# Exploring a nanobody interface with a bacterial response regulator

The target was a response regulator from Achromobacter aestuarii, or possibly one domain of it.

Target sequence: MSQITPTKTITVLAVEDEDAVRELLAEFLQELGHASIQAASGEEAITHLGDKAGVDLLVTDVRMPGMSGLDIAWLARKKRPDLPIVFVTGYAPELNDTGLAQEPFTAVLTKPFTLDRLRGAVEKALGSNRA

Starting nanobody (VHH) sequence: QVQLQESGGGLVQPGGSLRLSCAASGSVSDFDYMGWYRQAPGKQRELVAAINDFAPPKYADSVKGRFTISRDNAKNTVYLQMNSLKPEDTAVYYCTALDFDPFVFYWGQGTQVTVSS

Modelled complex:
Amino acid sequence: MSQITPTKTITVLAVEDEDAVRELLAEFLQELGHASIQAASGEEAITHLGDKAGVDLLVTDVRMPGMSGLDIAWLARKKRPDLPIVFVTGYAPELNDTGLAQEPFTAVLTKPFTLDRLRGAVEKALGSNRA
Amino acid sequence: QVQLQESGGGLVQPGGSLRLSCAASGSVSDFDYMGWYRQAPGKQRELVAAINDFAPPKYADSVKGRFTISRDNAKNTVYLQMNSLKPEDTAVYYCTALDFDPFVFYWGQGTQVTVSS
């Protein structure tokens, strides 16, 4: 593991129902120097967003069976209005209808994506490119 | 403590209808998310329908057009109208409500729906 002291390791909640994409997200986040908590469903994911959770960034697929990424994001932002969120999507016009994609600390990452694209989305959501 | 009380399950013939009700009681805030999940024997629990404050109701593809979720905002009660029932709809149906703080799902005990000749 890297021992670079100035690197800020954050904890990312990565939510994706498709195993291969979830594993890729975890690998990419590790390459970026971040820890991840992986959830295969929105119902699993929401349990990590309570008061005591150390989640610094939510990365979530928009369309999933059951509780969607939009549901998770809306609920998370009610409790933590500035929680950084990256929405991962193939085609999700409903994301635009909610206004969530236009909020501060929010990025949209289209599938398929590269490590560089994920890095850019994470930086945007955390506010690094805007500061 | 929140308690969810389901009613309306039972035995029905294919093509029939049932209406499920779920009332939440106890000392809790208004719920922002309420819904119905189901579990058939040997299968994983799946979302059937959900209702919230920010988007139109959501339905599983397998029930869309046949099932309707609704809510009585004054009573913290959610309903599931199930029409054109199929044997594949046979399952235990669970009501759920999400308490916003501290993000806890409450689950009912379940009500059996059986669709059979």
């Amino acid at each position: 593991m890297s021992q670079i002291t100035p690197t800020k390791t954050i904890t990312v909640l990565a939510v994706e129902d498709e195993d291969a994409v979830r594993e890729l997200l975890a690998e990419f986040l590790q390459e970026l120097g971040h820890a991840s908590i992986q959830a295969a469903s929105g119902e699993e994911a929401i349990t990590h967003l309570g008061d005591k959770a150390g989640v610094d960034l939510l990365v979530t697929d928009v369309r999933m069976p059951g509780m969607s990424g939009l549901d998770i994001a809306w609920l998370a932002r009610k409790k933590r209005p500035d929680l950084p969120i990256v929405f991962v999507t193939g085609y999700a016009p409903e994301l635009n209808d909610t206004g969530l994609a236009q909020e501060p600390f929010t990025a949209v990452l289209t599938k398929p994506f590269t490590l560089d694209r994920l890095r850019g989305a994470v930086e945007k959501a955390l506010g690094s490119n805007r500061a | 403590q929140v308690q969810l009380q389901e009613s309306g399950g039972g035995l029905v013939q294919p093509g029939g209808s049932l209406r499920l009700s779920c009332a939440a009681s106890g000392s809790v805030s208004d719920f922002d998310y309420m819904g119905w999940y189901r579990q058939a024997p040997g299968k994983q629990r799946e979302l059937v329908a959900a209702i919230n404050d920010f988007a139109p109701p959501k339905y599983a593809d397998s029930v869309k057009g046949r099932f309707t979720i609704s809510r009585d905002n004054a009573k913290n009660t959610v309903y599931l109208q199930m029409n054109s029932l199929k044997p594949e709809d046979t399952a235990v149906y669970y009501c759920t409500a999400l308490d916003f703080d501290p993000f806890v799902f409450y689950w009912g005990q379940g009500t059996q729906v059986t669709v059979s000749s």

The site was largely helical, with hydrophobic Ile46, Leu49, Trp74, Leu75 and the loop residue Met67 alongside acidic Glu43 and Asp71 and basic Lys78 and Lys79. Numbering is sequential along each chain and follows no antibody scheme. All structures were modelled and all binding outcomes predicted, not measured. Each variant was compared with the baseline, the best design up to that point.

## 1. Y33W

As a variant of the starting design, Y33W in CDR1 was predicted to be a stronger binder. Tryptophan lay against the target's Met67 and Asp71, just as tyrosine had. Its larger ring may have covered them better, but the unchanged partners left the gain unexplained. This variant became the baseline.

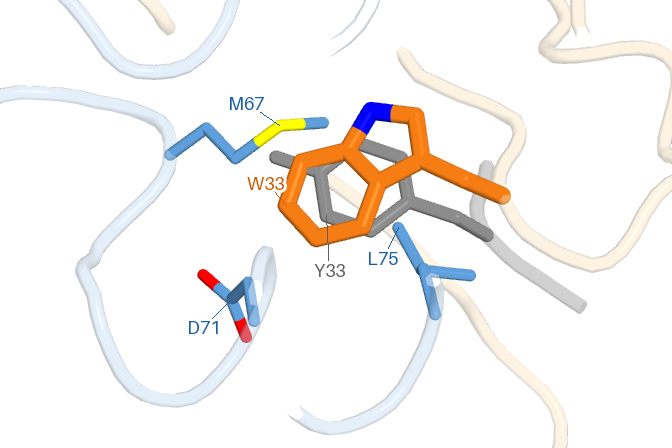
Y33W is shown near target Met67, Asp71 and Leu75, with the old side chain gray, the new one orange and target residues blue. Only one of the repeated predictions is pictured each time, with dashes for its possible hydrogen bonds; a bond that most other predictions lack is treated as absent in the text.

## 2. F54I and P102E

With F54I in CDR2 and P102E in CDR3, the modelled binder engaged the target worse than the baseline did. Phe54 had rested on the target's Asp71, Trp74 and Leu75, whereas isoleucine met Trp74 and Lys78. Pro102 had grazed target Gly50, but glutamate found no lasting partner, and binder Phe100 lost its backbone hydrogen bond to target Lys79. Removing the aromatic ring or loosening a proline-stiffened loop could each have been responsible. Neither substitution was kept.

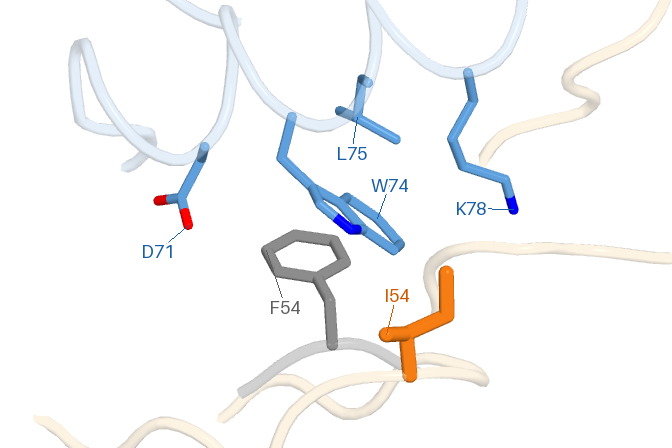
F54I is shown with target Asp71, Trp74, Leu75 and Lys78.

## 3. F100Y

In silico, the F100Y variant's affinity was on par with the baseline's. Tyrosine preserved this CDR3 position's contacts with target Lys78 and Lys79 and added hydrogen bonds to their backbones. Such bonds replace ones made with water, which may explain the lack of net gain. Phe100 stayed.

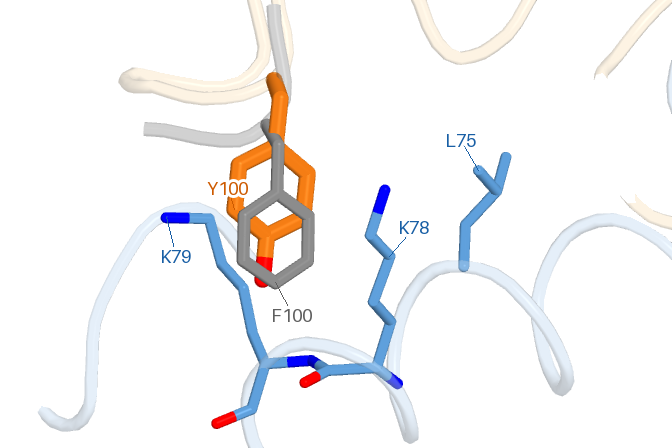
F100Y is shown with target Leu75, Lys78 and Lys79.

## 4. F100R and D101S

When the binder carried F100R and D101S in CDR3, its predicted affinity held steady. Arginine kept the backbone hydrogen bond to target Lys79, but gave up the ring's packing and brought positive charge near target Lys78. Serine traded Asp101's salt bridge with target Lys79 for a hydrogen bond and removed a negative charge near target Asp51. Binder Phe103 also reached target Ala76. Gains and losses may have cancelled, and the baseline stood.

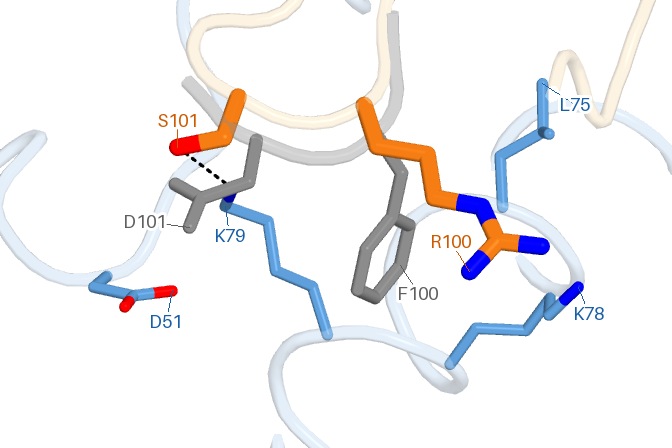
F100R and D101S are shown with target Asp51, Leu75, Lys78 and Lys79.

## 5. F103R

The model suggested that F103R in CDR3 hindered recognition of the target. Phenylalanine had nestled among the target's Ile46, Leu49, Leu75 and Lys79. Arginine touched Ile46, Leu49 and Gly50 instead, and binder Asp32 and Phe100 stopped packing against target Lys78. A charged group probably suited this greasy patch poorly, and the substitution was dropped.

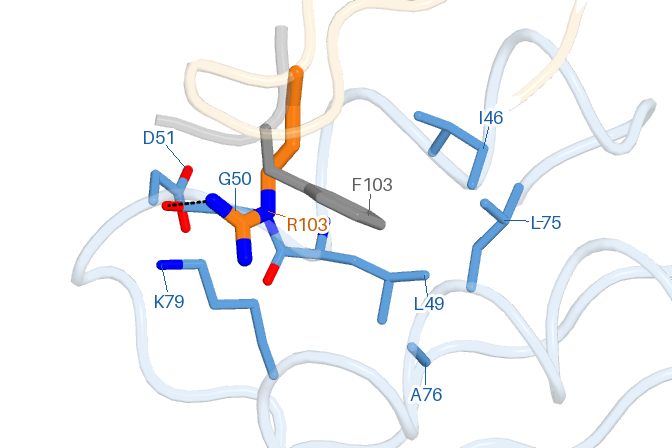
F103R is shown with target Ile46, Leu49, Gly50, Leu75 and Lys79.

## 6. F100E and F103T

The computed effect of F100E and F103T on binding was negative. Glutamate stayed against target Lys79 but left Lys78, while the short threonine reached only target Ile46. Binder Asp101 also lost its salt bridge to target Lys79. Reduced hydrophobic coverage was a likely cause, though neither substitution could be blamed alone. Both were discarded.

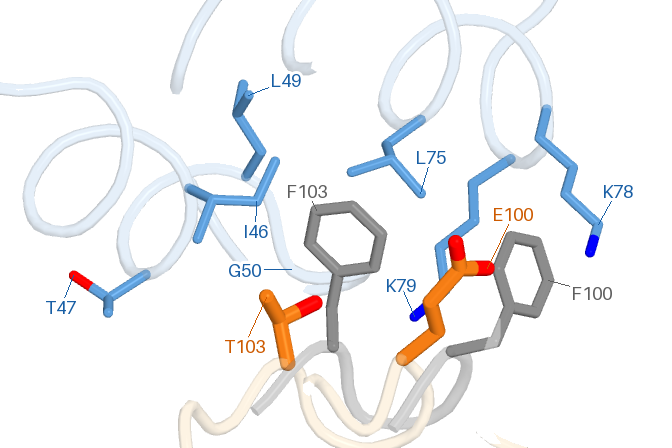
F100E and F103T are shown with target Ile46, Leu49, Leu75, Lys78 and Lys79.

## 7. F100L

F100L yielded a stronger predicted binder than the baseline. Leucine retained packing against target Lys78 and Lys79, whose long side chains are partly hydrocarbon, and added target Leu75. This hydrophobic fit apparently outweighed losing both the backbone hydrogen bond and binder Asp101's salt bridge to Lys79. Easing the repulsion between Asp101 and target Asp51 may also have helped. Leu100 was carried forward.

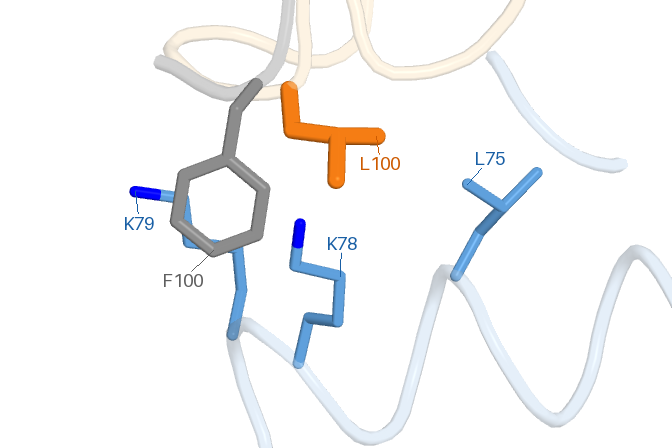
F100L is shown with target Leu75, Lys78 and Lys79.

## 8. F54H and L98T

With F54H and L98T in place, the target was predicted to be engaged better than by the baseline. Histidine made no stable contact in this model, although phenylalanine had covered target Asp71, Trp74 and Leu75. In CDR3, Leu98 had pressed against target Ile46 and Leu75, while threonine merely brushed them and Met67. Elsewhere, binder Asp32 shifted its packing from target Lys78 to Leu75, and binder Trp107 met target Glu43. The binder may have settled differently, since the local contacts did not explain the gain. Both substitutions entered the baseline.

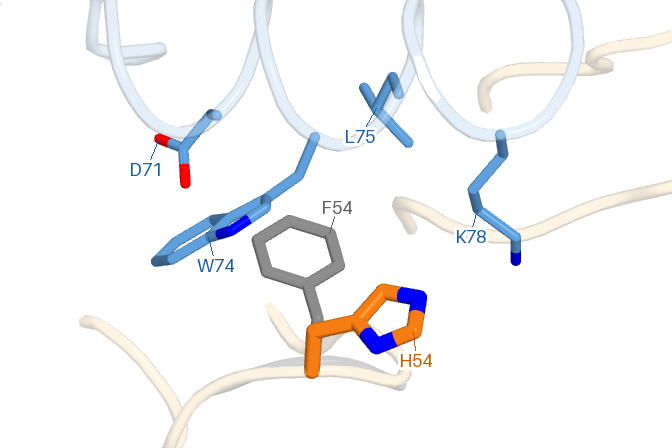
F54H is shown with target Asp71, Trp74, Leu75 and Lys78.

## 9. F31L and N52Y

In silico, affinity improved over the baseline with F31L in CDR1 and N52Y in CDR2. Position 31 had no consistent target contact before or after, and tyrosine only skimmed target Asp71, as asparagine had. Binder Asp30 gained packing against target Lys79, hinting at an indirect effect, but the cause remained unclear. Both substitutions were kept.

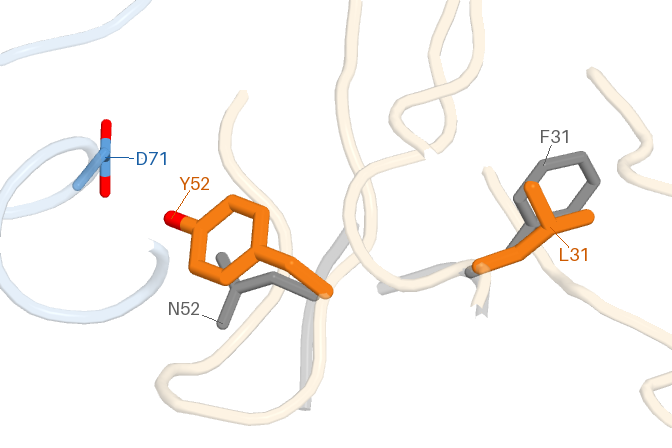
F31L and N52Y are shown with target Asp71.

## 10. H54W and L100D

When the binder carried H54W and L100D, its expected affinity fell sharply. In the current baseline, His54 lay against target Asp71 and Trp74 and hydrogen-bonded to Asp71; tryptophan kept only the packing. Aspartate retained target Lys79 but lost leucine's contacts with Leu75 and Lys78, forming no salt bridge in return. Binder Asp30 also lost its hold on target Lys79, and binder Phe105 its backbone hydrogen bond to target Thr47. Opposite charge seemed a poor replacement for hydrophobic fit, although the tryptophan may have shared the blame. The baseline stood.

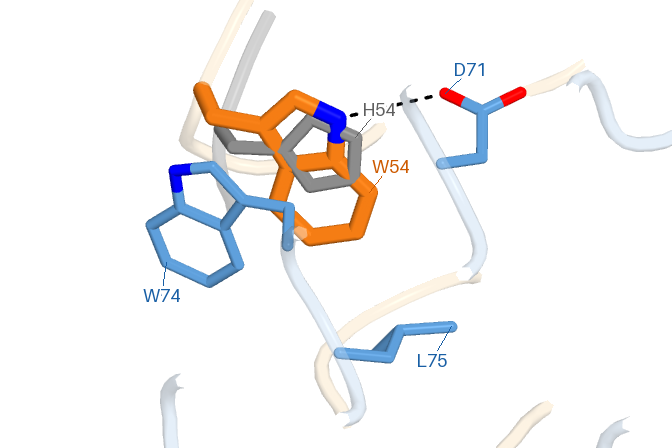
H54W is shown with target Asp71, Trp74 and Leu75.

## 11. L100W and F103V

The model suggested that L100W with F103V greatly hindered recognition. Tryptophan gained target Ile46 but lost Lys78. Valine touched target Ile46, Leu49 and Gly50, abandoning phenylalanine's contacts with Leu75, Ala76 and Lys79. Binder His54 and Phe105 lost their hydrogen bonds too. Neither extra bulk at position 100 nor new contacts elsewhere appeared to compensate, and the pair was rejected.

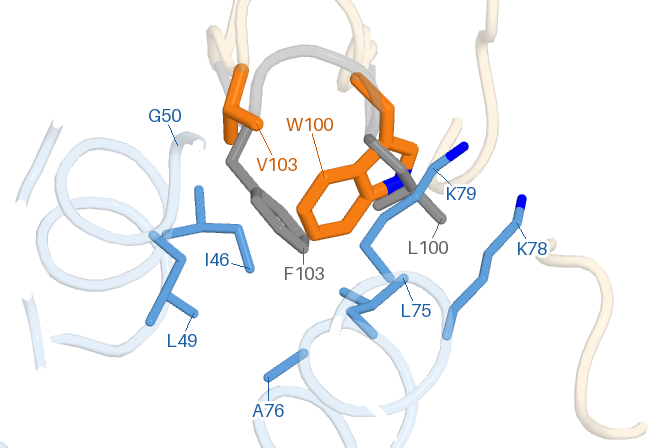
L100W and F103V are shown with target Ile46, Leu49, Leu75, Ala76, Lys78 and Lys79.

## 12. T98V

The predicted effect of T98V on binding was neutral. Threonine had lightly touched target Ile46 and Met67, and the similarly sized valine sat more firmly on Ile46, while binder Asp30 lost packing against target Lys79. The hydroxyl therefore seemed dispensable, but Thr98 remained.

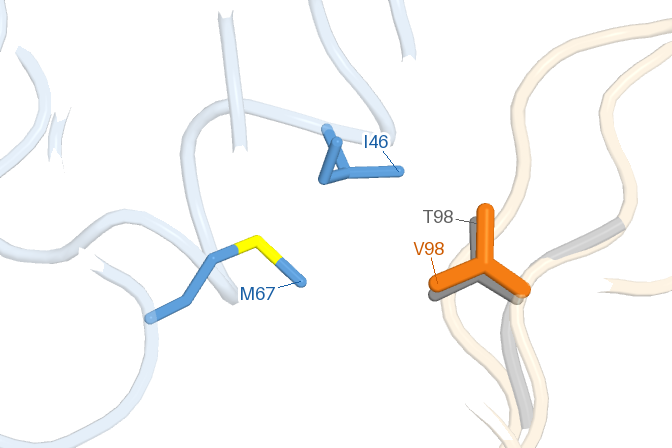
T98V is shown with target Ile46 and Met67.

## 13. T98M

The T98M variant was computed to be a weaker binder than the baseline. Like valine, methionine leaned on target Ile46 and cost binder Asp30 its packing. Despite some new contacts, it also cost binder His54 its hydrogen bond to target Asp71 and binder Leu100 its contact with target Leu75. The longer side chain may have displaced its neighbours, and it was not kept.

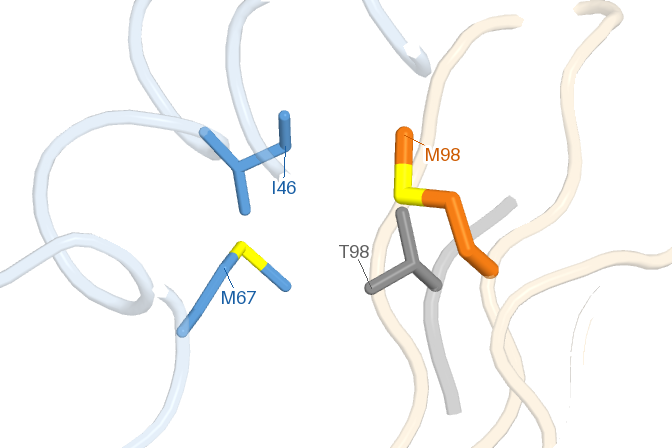
T98M is shown with target Ile46 and Met67.

## 14. F105L

With F105L in CDR3, modelled engagement of the target was worse than the baseline's. Phenylalanine had spanned the target's Glu43, Ile46 and Met67, with a backbone hydrogen bond to Thr47. Leucine kept only Glu43. Although binder Trp33 and Phe103 gained contacts, the broad ring probably covered this surface better. Phe105 stayed.

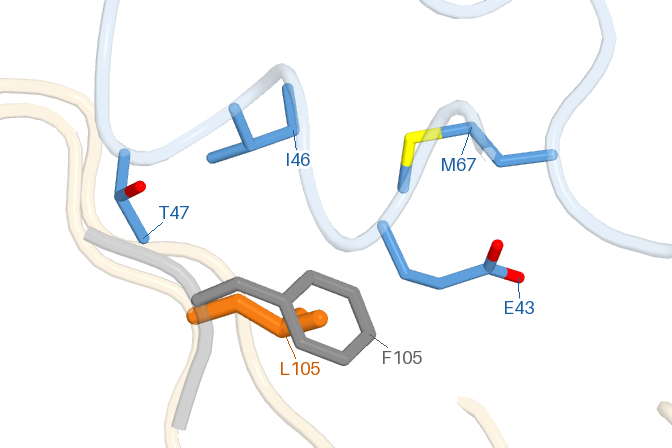
F105L is shown with target Glu43, Ile46, Thr47 and Met67.

## 15. W33Y and H54F

In silico, W33Y with H54F left affinity about level with the baseline's. Both restored starting residues. Tyrosine kept target Met67 and Asp71 and added Leu75, while phenylalanine kept target Trp74 but exchanged Asp71, including the hydrogen bond, for Leu75. The changes may have offset each other, or the earlier advantage of binder Trp33 may have depended on its surroundings. The baseline was retained.

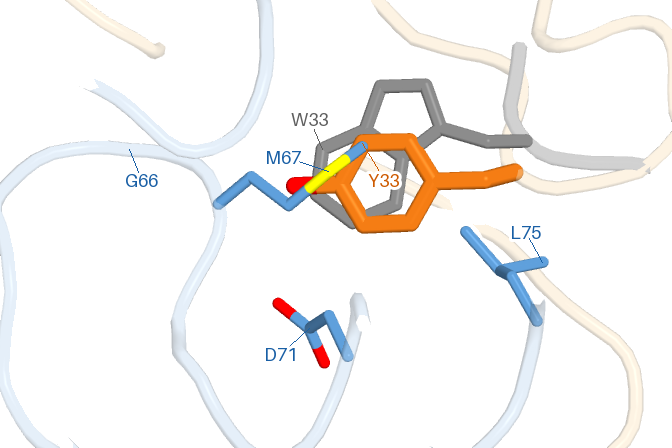
W33Y is shown with target Gly66, Met67, Asp71 and Leu75.

## What the target wants from a binder

The best design was variant 9, which carried F31L, Y33W, N52Y, F54H, L98T and F100L. It was predicted to bind far better than the start, with a confidently modelled interface.

Final sequence: QVQLQESGGGLVQPGGSLRLSCAASGSVSDLDWMGWYRQAPGKQRELVAAIYDHAPPKYADSVKGRFTISRDNAKNTVYLQMNSLKPEDTAVYYCTATDLDPFVFYWGQGTQVTVSS

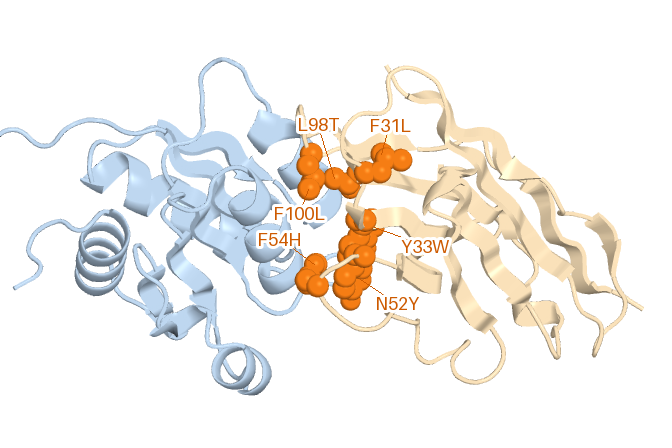
The final complex is shown with the target pale blue, the binder pale orange and side chains differing from the start as orange spheres.

The predictions favored a hydrophobic CDR3: leucine at 100 against target Leu75, Lys78 and Lys79, phenylalanine at 103 among target Ile46, Leu49 and Leu75, and phenylalanine at 105 across target Glu43, Ile46 and Met67. Binder position 98 suited a compact threonine or valine, while positions 33 and 54 accepted either tryptophan with histidine or tyrosine with phenylalanine.

Polar contacts surrounded this core, though no substitution tested the following ones directly. Binder Asp30, Asp32 and Asp53 paired with the target's lysines, binder Lys58 with target Asp71, and binder Tyr37 with target Glu43.

The predictions argued against arginine at 103, leucine at 105 and methionine at 98. Less certainly, because they came in pairs, they disfavored small residues at 103, acids or tryptophan at 100, and F54I with P102E. Overall, they rewarded well-sized hydrophobic side chains more than added charges or hydrogen bonds.